The binder covers a broad, largely hydrophobic surface of its target, a cyclic nucleotide-binding domain-containing protein from Alphaproteobacteria. Helices, strands and loops all contribute to this surface, and the binder, a 66-residue miniprotein, lays two helices across it.

Target sequence: MHCNSLNNNHTNILSSSKKTQLFRKNQTIYSEKEKINNIFIILDGFVESSSSKKCSQKKITLQKGSSLGLIDTILDRPYSRNMCAKSTVSLAVIDKDFLKDILFNNSFSSVLIKSLVIDIDNKYPHTWS

Starting binder sequence: VSAKEEIVSLPIKFLKLLQRLIFAAWENSQGKESSEEIAEILQELLESLKEIRKIRRKEEKAPEAQ

Backbone model:
Amino acid sequence: MHCNSLNNNHTNILSSSKKTQLFRKNQTIYSEKEKINNIFIILDGFVESSSSKKCSQKKITLQKGSSLGLIDTILDRPYSRNMCAKSTVSLAVIDKDFLKDILFNNSFSSVLIKSLVIDIDNKYPHTWS
Amino acid sequence: VSAKEEIVSLPIKFLKLLQRLIFAAWENSQGKESSEEIAEILQELLESLKEIRKIRRKEEKAPEAQ
């Protein structure tokens, strides 16, 4: 008897049925200016980060362990870069409200965190998203 | 390189801890037992924010020495 897939239905009860998302090479993950709903973490593969803005035109390759949309979520702004799979890519999918719940349920100062993130975003506009 | 690298690396350390926290919490929501790990990361994040705040307060009070 095969295990009933660990009762995968339990994972489908959550508001999001997509907890891991797969992308093929050259598939768009998200685009700059798109409304943000999710943060992603690269579980496997390579993602190319780019922007059409002249001050941010450098393409950066991101790999396992990198987050996508983390800074954008903290700053309450649309996705600031284009993200494209440069290999087969597996992403953890995190609702942005889940992040906010983690931070603020543990008495973290939102003012300090946003100020820190703004400084990083200004200093490293190509590296973090 | 060393002193200046330390000051610049502190905000990056904070973001990496935040990435670790988010990933650990995501794994926990997927059924992994990681509450002790999450508690440790939260403590490290709080300590990192305290350190950043101390440095920023020193910078506000010190004359702008080059």

All structures and outcomes here are computed predictions rather than measurements, and real binding may differ. Each trial alters the running best, initially the starting design, and its substitutions are carried forward only where stated. Target residues are always marked as such; all others belong to the binder.

## Trial 1: Leu45 and Arg56

Leu45 rests on target Phe108, while Arg56 hydrogen-bonds to target Ser115 and forms a salt bridge with target Asp119. What happens with valine in place of Leu45 and lysine in place of Arg56?

Predicted binding is weaker. Val45 still meets the ring and Lys56 keeps the salt bridge, but the hydrogen bond is gone. The shorter valine may cover the ring less well, though the two effects cannot be separated.

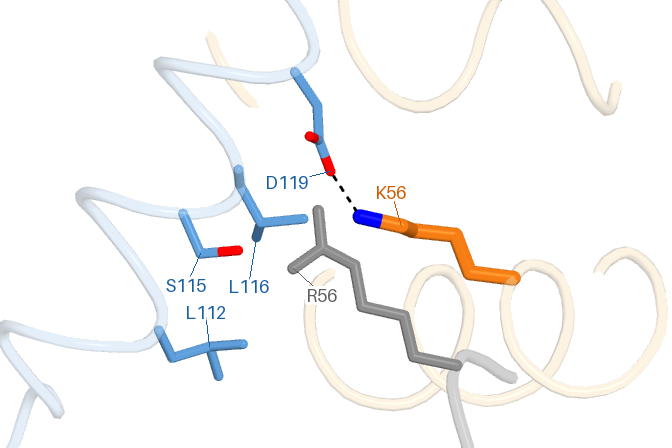
Lysine (orange) in place of Arg56 (gray), with target Leu112, Ser115, Leu116 and Asp119 in blue. Each close-up shows one of several predicted models, with close polar atoms joined by dashes; a bond that most other predictions lack is treated as absent in the text.

## Trial 2: Trp26 and Arg53

Trp26 lies against target Leu43, Ala92 and Ile94 and hydrogen-bonds to the backbone of target Lys19; Arg53 grazes target Ser109 and Leu112. How does the design fare with aspartate in place of Trp26 and glutamate in place of Arg53?

Predicted affinity falls sharply, and the binder can no longer be placed with confidence. The likelier cause is the exchange of a large ring for a small, charged group on a hydrophobic patch.

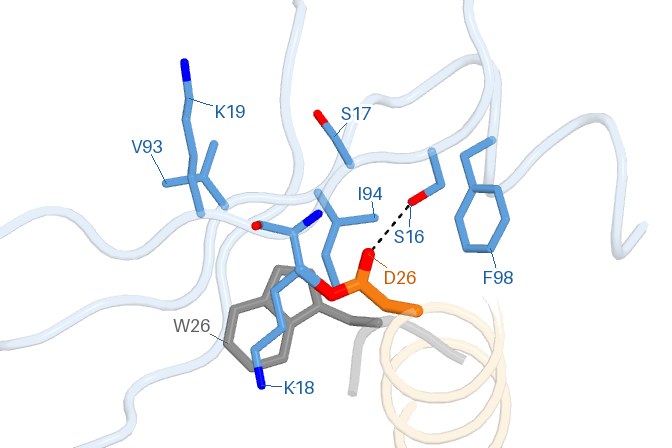
Aspartate in place of Trp26, with target Lys19, Val93, Ile94 and Phe98.

## Trial 3: Gln30 and Arg56

Gln30 only brushes target Lys19, whereas Arg56 bonds with target Ser115 and Asp119. What follows from tyrosine in place of Gln30 and glutamate in place of Arg56?

Predicted binding is about the same. Tyr30 settles against target Lys19, while Glu56 gives up both the salt bridge and the hydrogen bond. Either those polar links are worth little, or the tyrosine makes up for them.

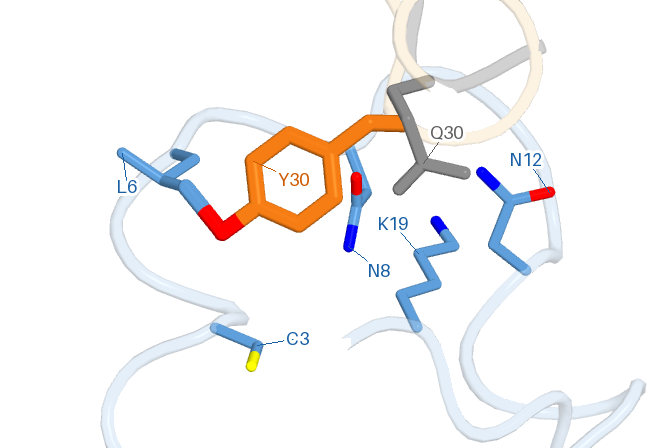
Tyrosine in place of Gln30, with target Leu6, Asn8, Asn12 and Lys19.

## Trial 4: Gln30 and Leu49

Gln30 lies at the margin by target Lys19, and Leu49 sits among target Phe108, Leu112 and Ile113. What comes of aspartate in place of Gln30 and isoleucine in place of Leu49?

Predicted affinity hardly moves. Asp30 skims target Lys18, and Ile49 keeps target Phe108 and Leu112 but loses target Ile113. A similarly sized hydrophobic side chain seems adequate at position 49.

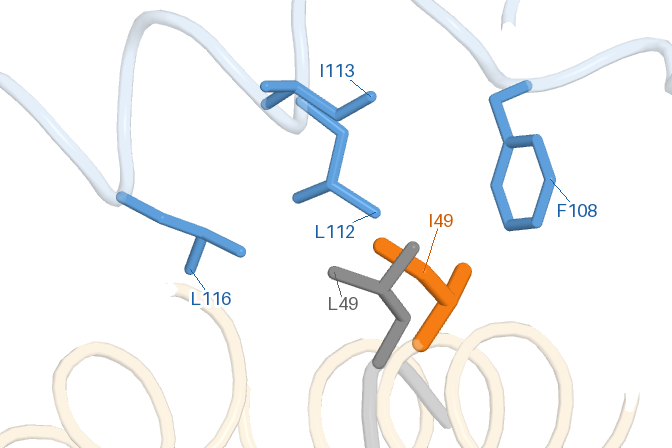
Isoleucine in place of Leu49, with target Phe108, Leu112, Ile113 and Leu116.

## Trial 5: Trp26 and Leu49

Trp26 covers target Leu43, Ala92 and Ile94, and Leu49 meets target Phe108, Leu112 and Ile113. What is the effect of isoleucine in place of Trp26 and valine in place of Leu49?

Predicted binding is far weaker, with no reliable bound arrangement. Both positions stay hydrophobic, so size and shape probably matter. Isoleucine lacks tryptophan's broad face and hydrogen-bonding ring nitrogen, and the smaller valine may add to the loss.

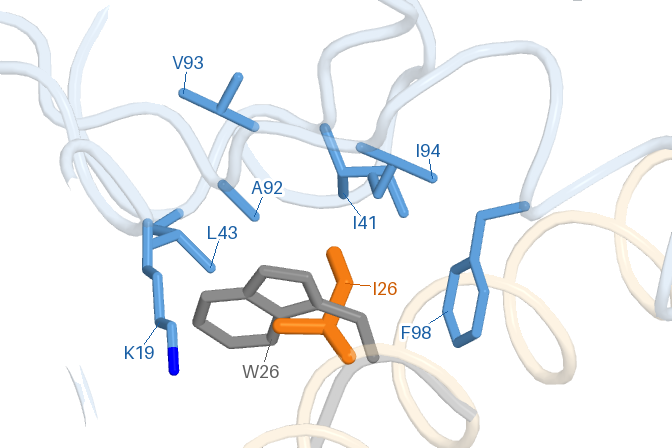
Isoleucine in place of Trp26, overlaid on the earlier design's pose, with target Lys19, Leu43, Ala92 and Ile94.

## Trial 6: Ile12 and Leu18

Ile12 touches target Trp128, and Leu18 nestles against target Leu70 and Leu103. What happens with methionine in place of Ile12 and asparagine in place of Leu18?

Predicted affinity falls steeply, and the binder's position becomes uncertain. Methionine preserves hydrophobic character, so suspicion rests on Asn18, whose amide would find no hydrogen-bond partner among leucine side chains.

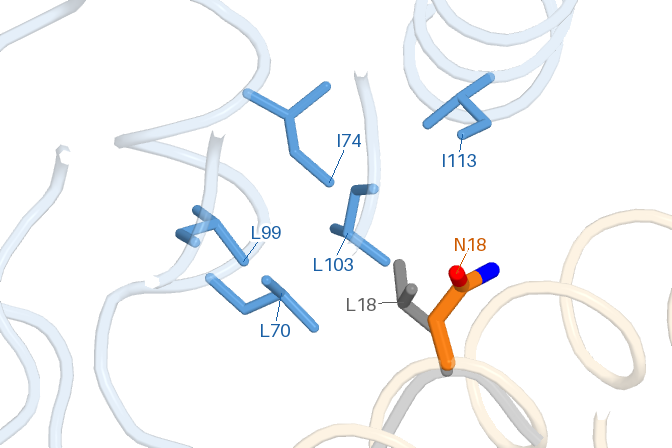
Asparagine in place of Leu18, with target Leu70, Ile74, Leu99 and Leu103.

## Trial 7: Pro11 and Leu15

In the first helix, Pro11 contacts target Leu116 and Ile120, and Leu15 contacts target Ile71, Ile120 and Trp128. How does the design respond to glutamate in place of Pro11 and valine in place of Leu15?

Predicted binding is stronger, and both substitutions enter the running best. Glu11 retains proline's contacts and adds a salt bridge to target Lys123, despite the like charge of target Asp119 nearby. Val15 keeps target Ile120 and Trp128. The salt bridge may help, as may removing a proline from a helix, but neither substitution is tested alone.

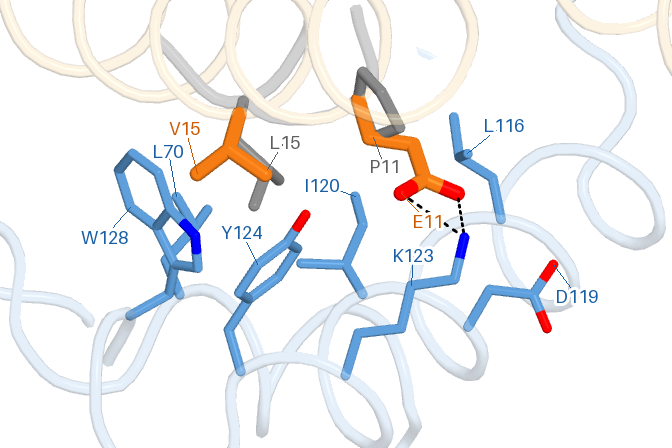
Valine in place of Leu15 and glutamate in place of Pro11, with target Asp119, Ile120, Lys123 and Trp128.

## Trial 8: Val15 and Trp26

Val15 leans on target Ile120 and Trp128, while Trp26 spans target Leu43, Ala92 and Ile94. What results from aspartate in place of Val15 and tyrosine in place of Trp26?

Predicted binding is much weaker, and no dependable complex emerges. Burying aspartate's charge is probably costly, and tyrosine may not reproduce tryptophan's fit. Either could account for the result.

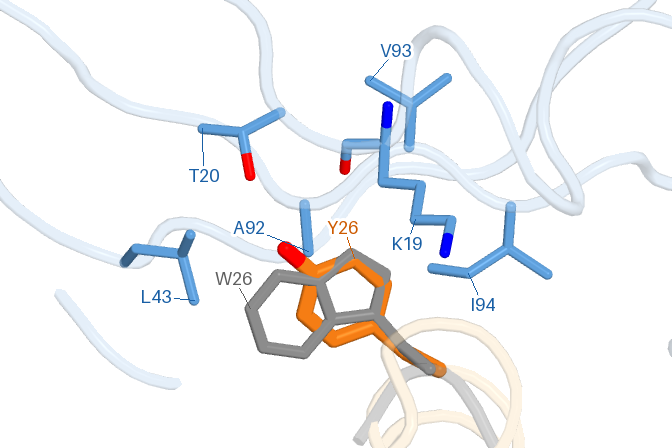
Tyrosine in place of Trp26, overlaid on the earlier design's pose, with target Lys19, Leu43, Ala92 and Ile94.

## Trial 9: Gln19 and Leu42

Gln19 hydrogen-bonds to target Ser67 and touches target Trp128; Leu42 rests on target Asn106 and Phe108. What changes with glutamate in place of Gln19 and phenylalanine in place of Leu42?

Predicted affinity falls. Glu19 bonds to both the side chain and backbone of target Ser67, but Phe42 only grazes target Ile102 and Leu103. Leu45, Leu46 and Leu49 all lose target Phe108, suggesting that the bulkier ring disturbs the seating of the second helix.

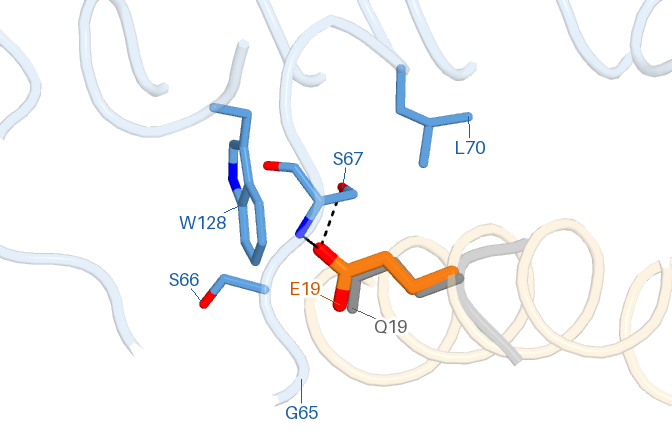
Glutamate in place of Gln19, with target Ser66, Ser67, Leu70 and Trp128.

## Trial 10: Ile7 and Ser29

Ile7 scarcely reaches target Lys123, and Ser29 makes a backbone hydrogen bond to target Lys19. What about glutamine in place of Ile7 and alanine in place of Ser29?

The fall in predicted affinity is large. Gln7 remains marginal, and Ala29 trades the hydrogen bond for contact with target Phe98. Elsewhere, Lys16 and Gln19 lose touch with target Trp128. These modest shifts do not clearly explain so large an effect.

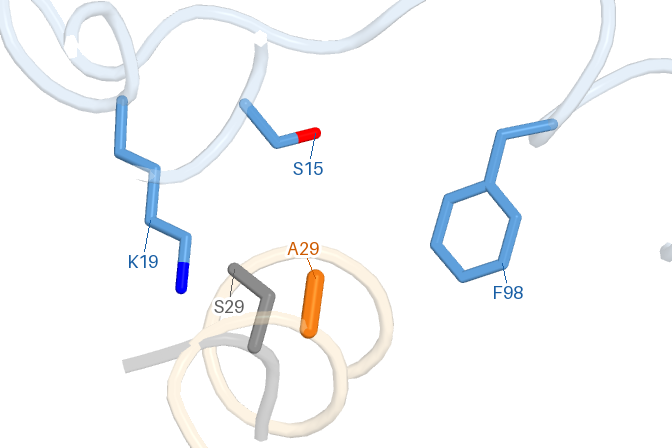
Alanine in place of Ser29, with target Ser15, Lys19 and Phe98.

## Trial 11: Val8 and Gln19

Val8 brushes target Tyr124, while Gln19 bonds to target Ser67 and lies against target Trp128. What does glutamate in place of both Val8 and Gln19 do?

Predicted affinity rises, and this design becomes the running best. Glu8 stays peripheral, while Glu19 hydrogen-bonds to target Ser67 and Trp128. Ile12 gains target Tyr124, and Ile22 gains target Ile39 and Ile94. A carboxylate can accept bonds from both serine and tryptophan, which may explain the gain, although Glu8 could contribute. Since Glu19 also appears in trial 9, Phe42 looks the likelier problem there.

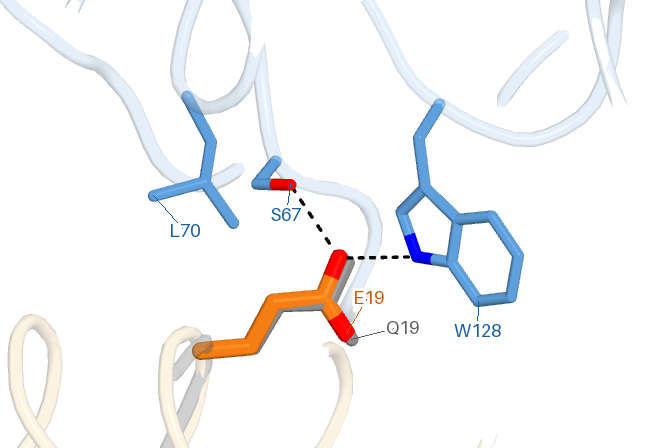
Glutamate in place of Gln19, with target Ser67, Leu70 and Trp128.

## Trial 12: Val15 and Ile38

Val15 contacts target Ile120 and Trp128, and Ile38 just reaches target Ile102. How does the design fare with tryptophan in place of Val15 and leucine in place of Ile38?

Predicted binding is weaker. Trp15 adds target Leu70 and Ile71, while Leu38 makes no consistent contact. However, Glu19 loses its bond to target Trp128, and Ile12 and Phe14 lose target Tyr124 and Ile113, respectively. The large ring may gain its contacts at its neighbours' expense.

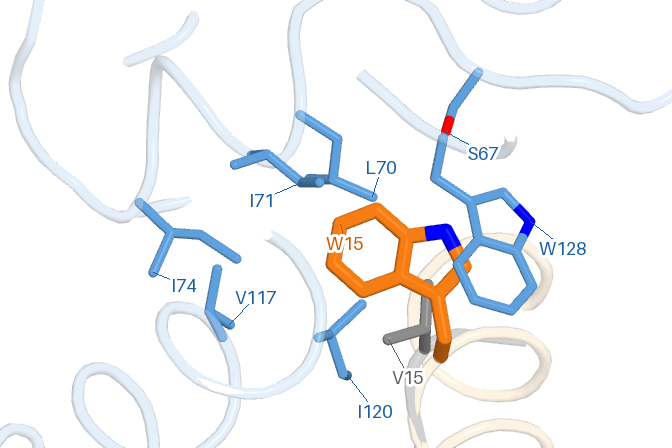
Tryptophan in place of Val15, with target Leu70, Ile71, Ile120 and Trp128.

## Trial 13: Glu8 and Ile22

Glu8 skims target Lys123 and Tyr124, and Ile22 sits among target Ile39, Ile41, Ile94 and Leu99. What follows from tryptophan in place of Glu8 and leucine in place of Ile22?

Predicted affinity falls a long way. Leu22 keeps the same partners. Trp8 lies on target Tyr124, which Ile12 loses, and Glu19 no longer bonds to target Trp128. Crowding by Trp8 or the different branching of Leu22 could be responsible; the contacts do not settle which.

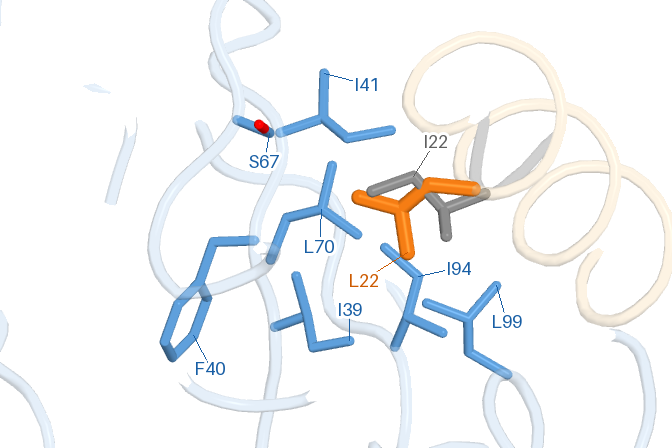
Leucine in place of Ile22, with target Ile39, Ile41, Ile94 and Leu99.

## Trial 14: Ile52 and Arg53

Ile52 rests on target Leu116, and Arg53 lightly touches target Leu112. What comes of leucine in place of Ile52 and glutamine in place of Arg53?

Predicted binding is essentially unchanged. Leu52 keeps the same partner, and Gln53 makes fuller contact with target Leu112. This stretch of the second helix appears to tolerate some variation in shape and charge.

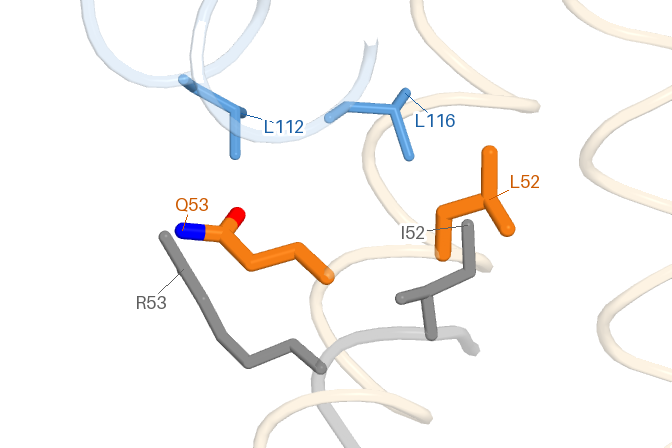
Leucine in place of Ile52 and glutamine in place of Arg53, with target Leu112 and Leu116.

## Trial 15: Leu18 and Leu45

Leu18 contacts target Leu70 and Leu103, and Leu45 contacts target Phe108. What happens with lysine in place of Leu18 and methionine in place of Leu45?

Predicted binding is far weaker, and the binder finds no convincing placement. As in trial 6, a polar group at position 18 would face hydrophobic side chains, making lysine a likelier cause than methionine.

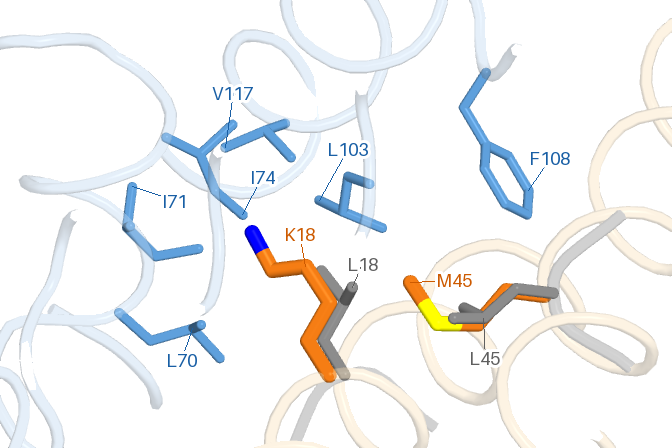
Lysine in place of Leu18 and methionine in place of Leu45, overlaid on the earlier design's pose, with target Leu70, Leu103 and Phe108.

## Trial 16: Ile12 and Val15

Ile12 lies on target Tyr124 and Trp128, and Val15 on target Ile120 and Trp128. What is the effect of phenylalanine in place of Ile12 and tryptophan in place of Val15?

Predicted affinity falls. Phe12 keeps only target Trp128, and Trp15 reaches target Leu70 and Ile71 but leaves target Ile120. Glu19 loses its bond to target Trp128, as in trial 12, supporting the inference that tryptophan is too bulky at position 15.

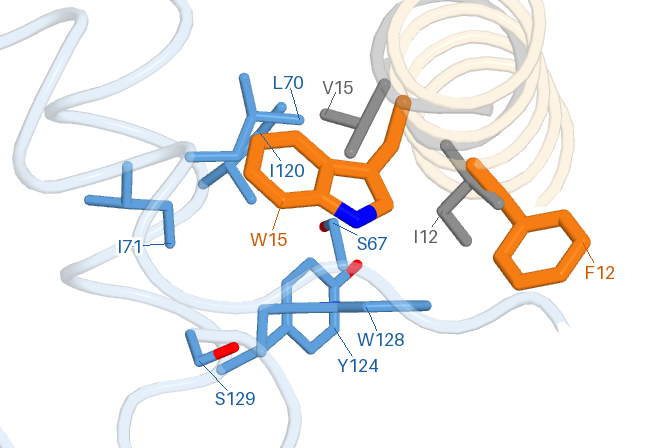
Tryptophan in place of Val15 and phenylalanine in place of Ile12, with target Leu70, Ile120, Tyr124 and Trp128.

## What the target wants

The overall best is the design from trial 11, with much stronger predicted binding than the start and a confidently modelled interface. It carries glutamate in place of Val8, Pro11 and Gln19, and valine in place of Leu15.

Final binder sequence: VSAKEEIESLEIKFVKLLERLIFAAWENSQGKESSEEIAEILQELLESLKEIRKIRRKEEKAPEAQ

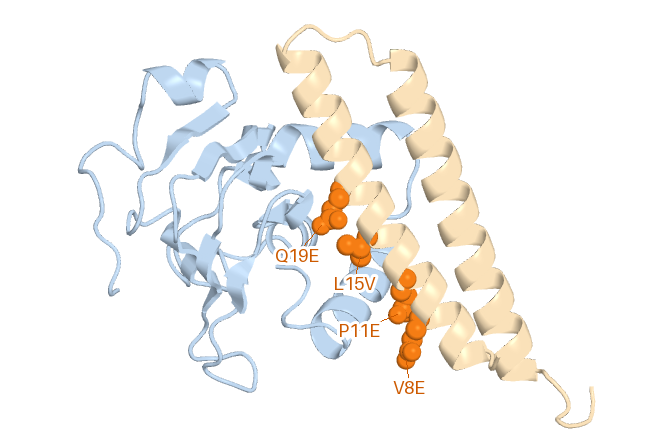
The final complex, with the target pale blue, the binder pale orange and side chains that differ from the start as orange spheres.

Because substitutions come in pairs, each position's preference is an inference. The predictions favor a hydrophobic face on the first helix: Leu18 against target Leu70 and Leu103, Ile22 among target Ile39, Ile41, Ile94 and Leu99, and Trp26 covering the target's strands while bonding to the backbone of target Lys19. They also favor a compact hydrophobic residue at position 15, with Glu11 paired to target Lys123 and Glu19 to target Ser67 and Trp128.

On the second helix, the predictions favor leucines at 42, 45, 46 and 49 around target Phe108, with room for similar side chains at 49 and 52. They argue against polar or charged residues at 18, smaller residues at 26, aspartate or tryptophan at 15, and phenylalanine at 42. Even mild-looking substitutions at 22 and 29 deserve caution, since each belongs to a pair that greatly weakens predicted binding.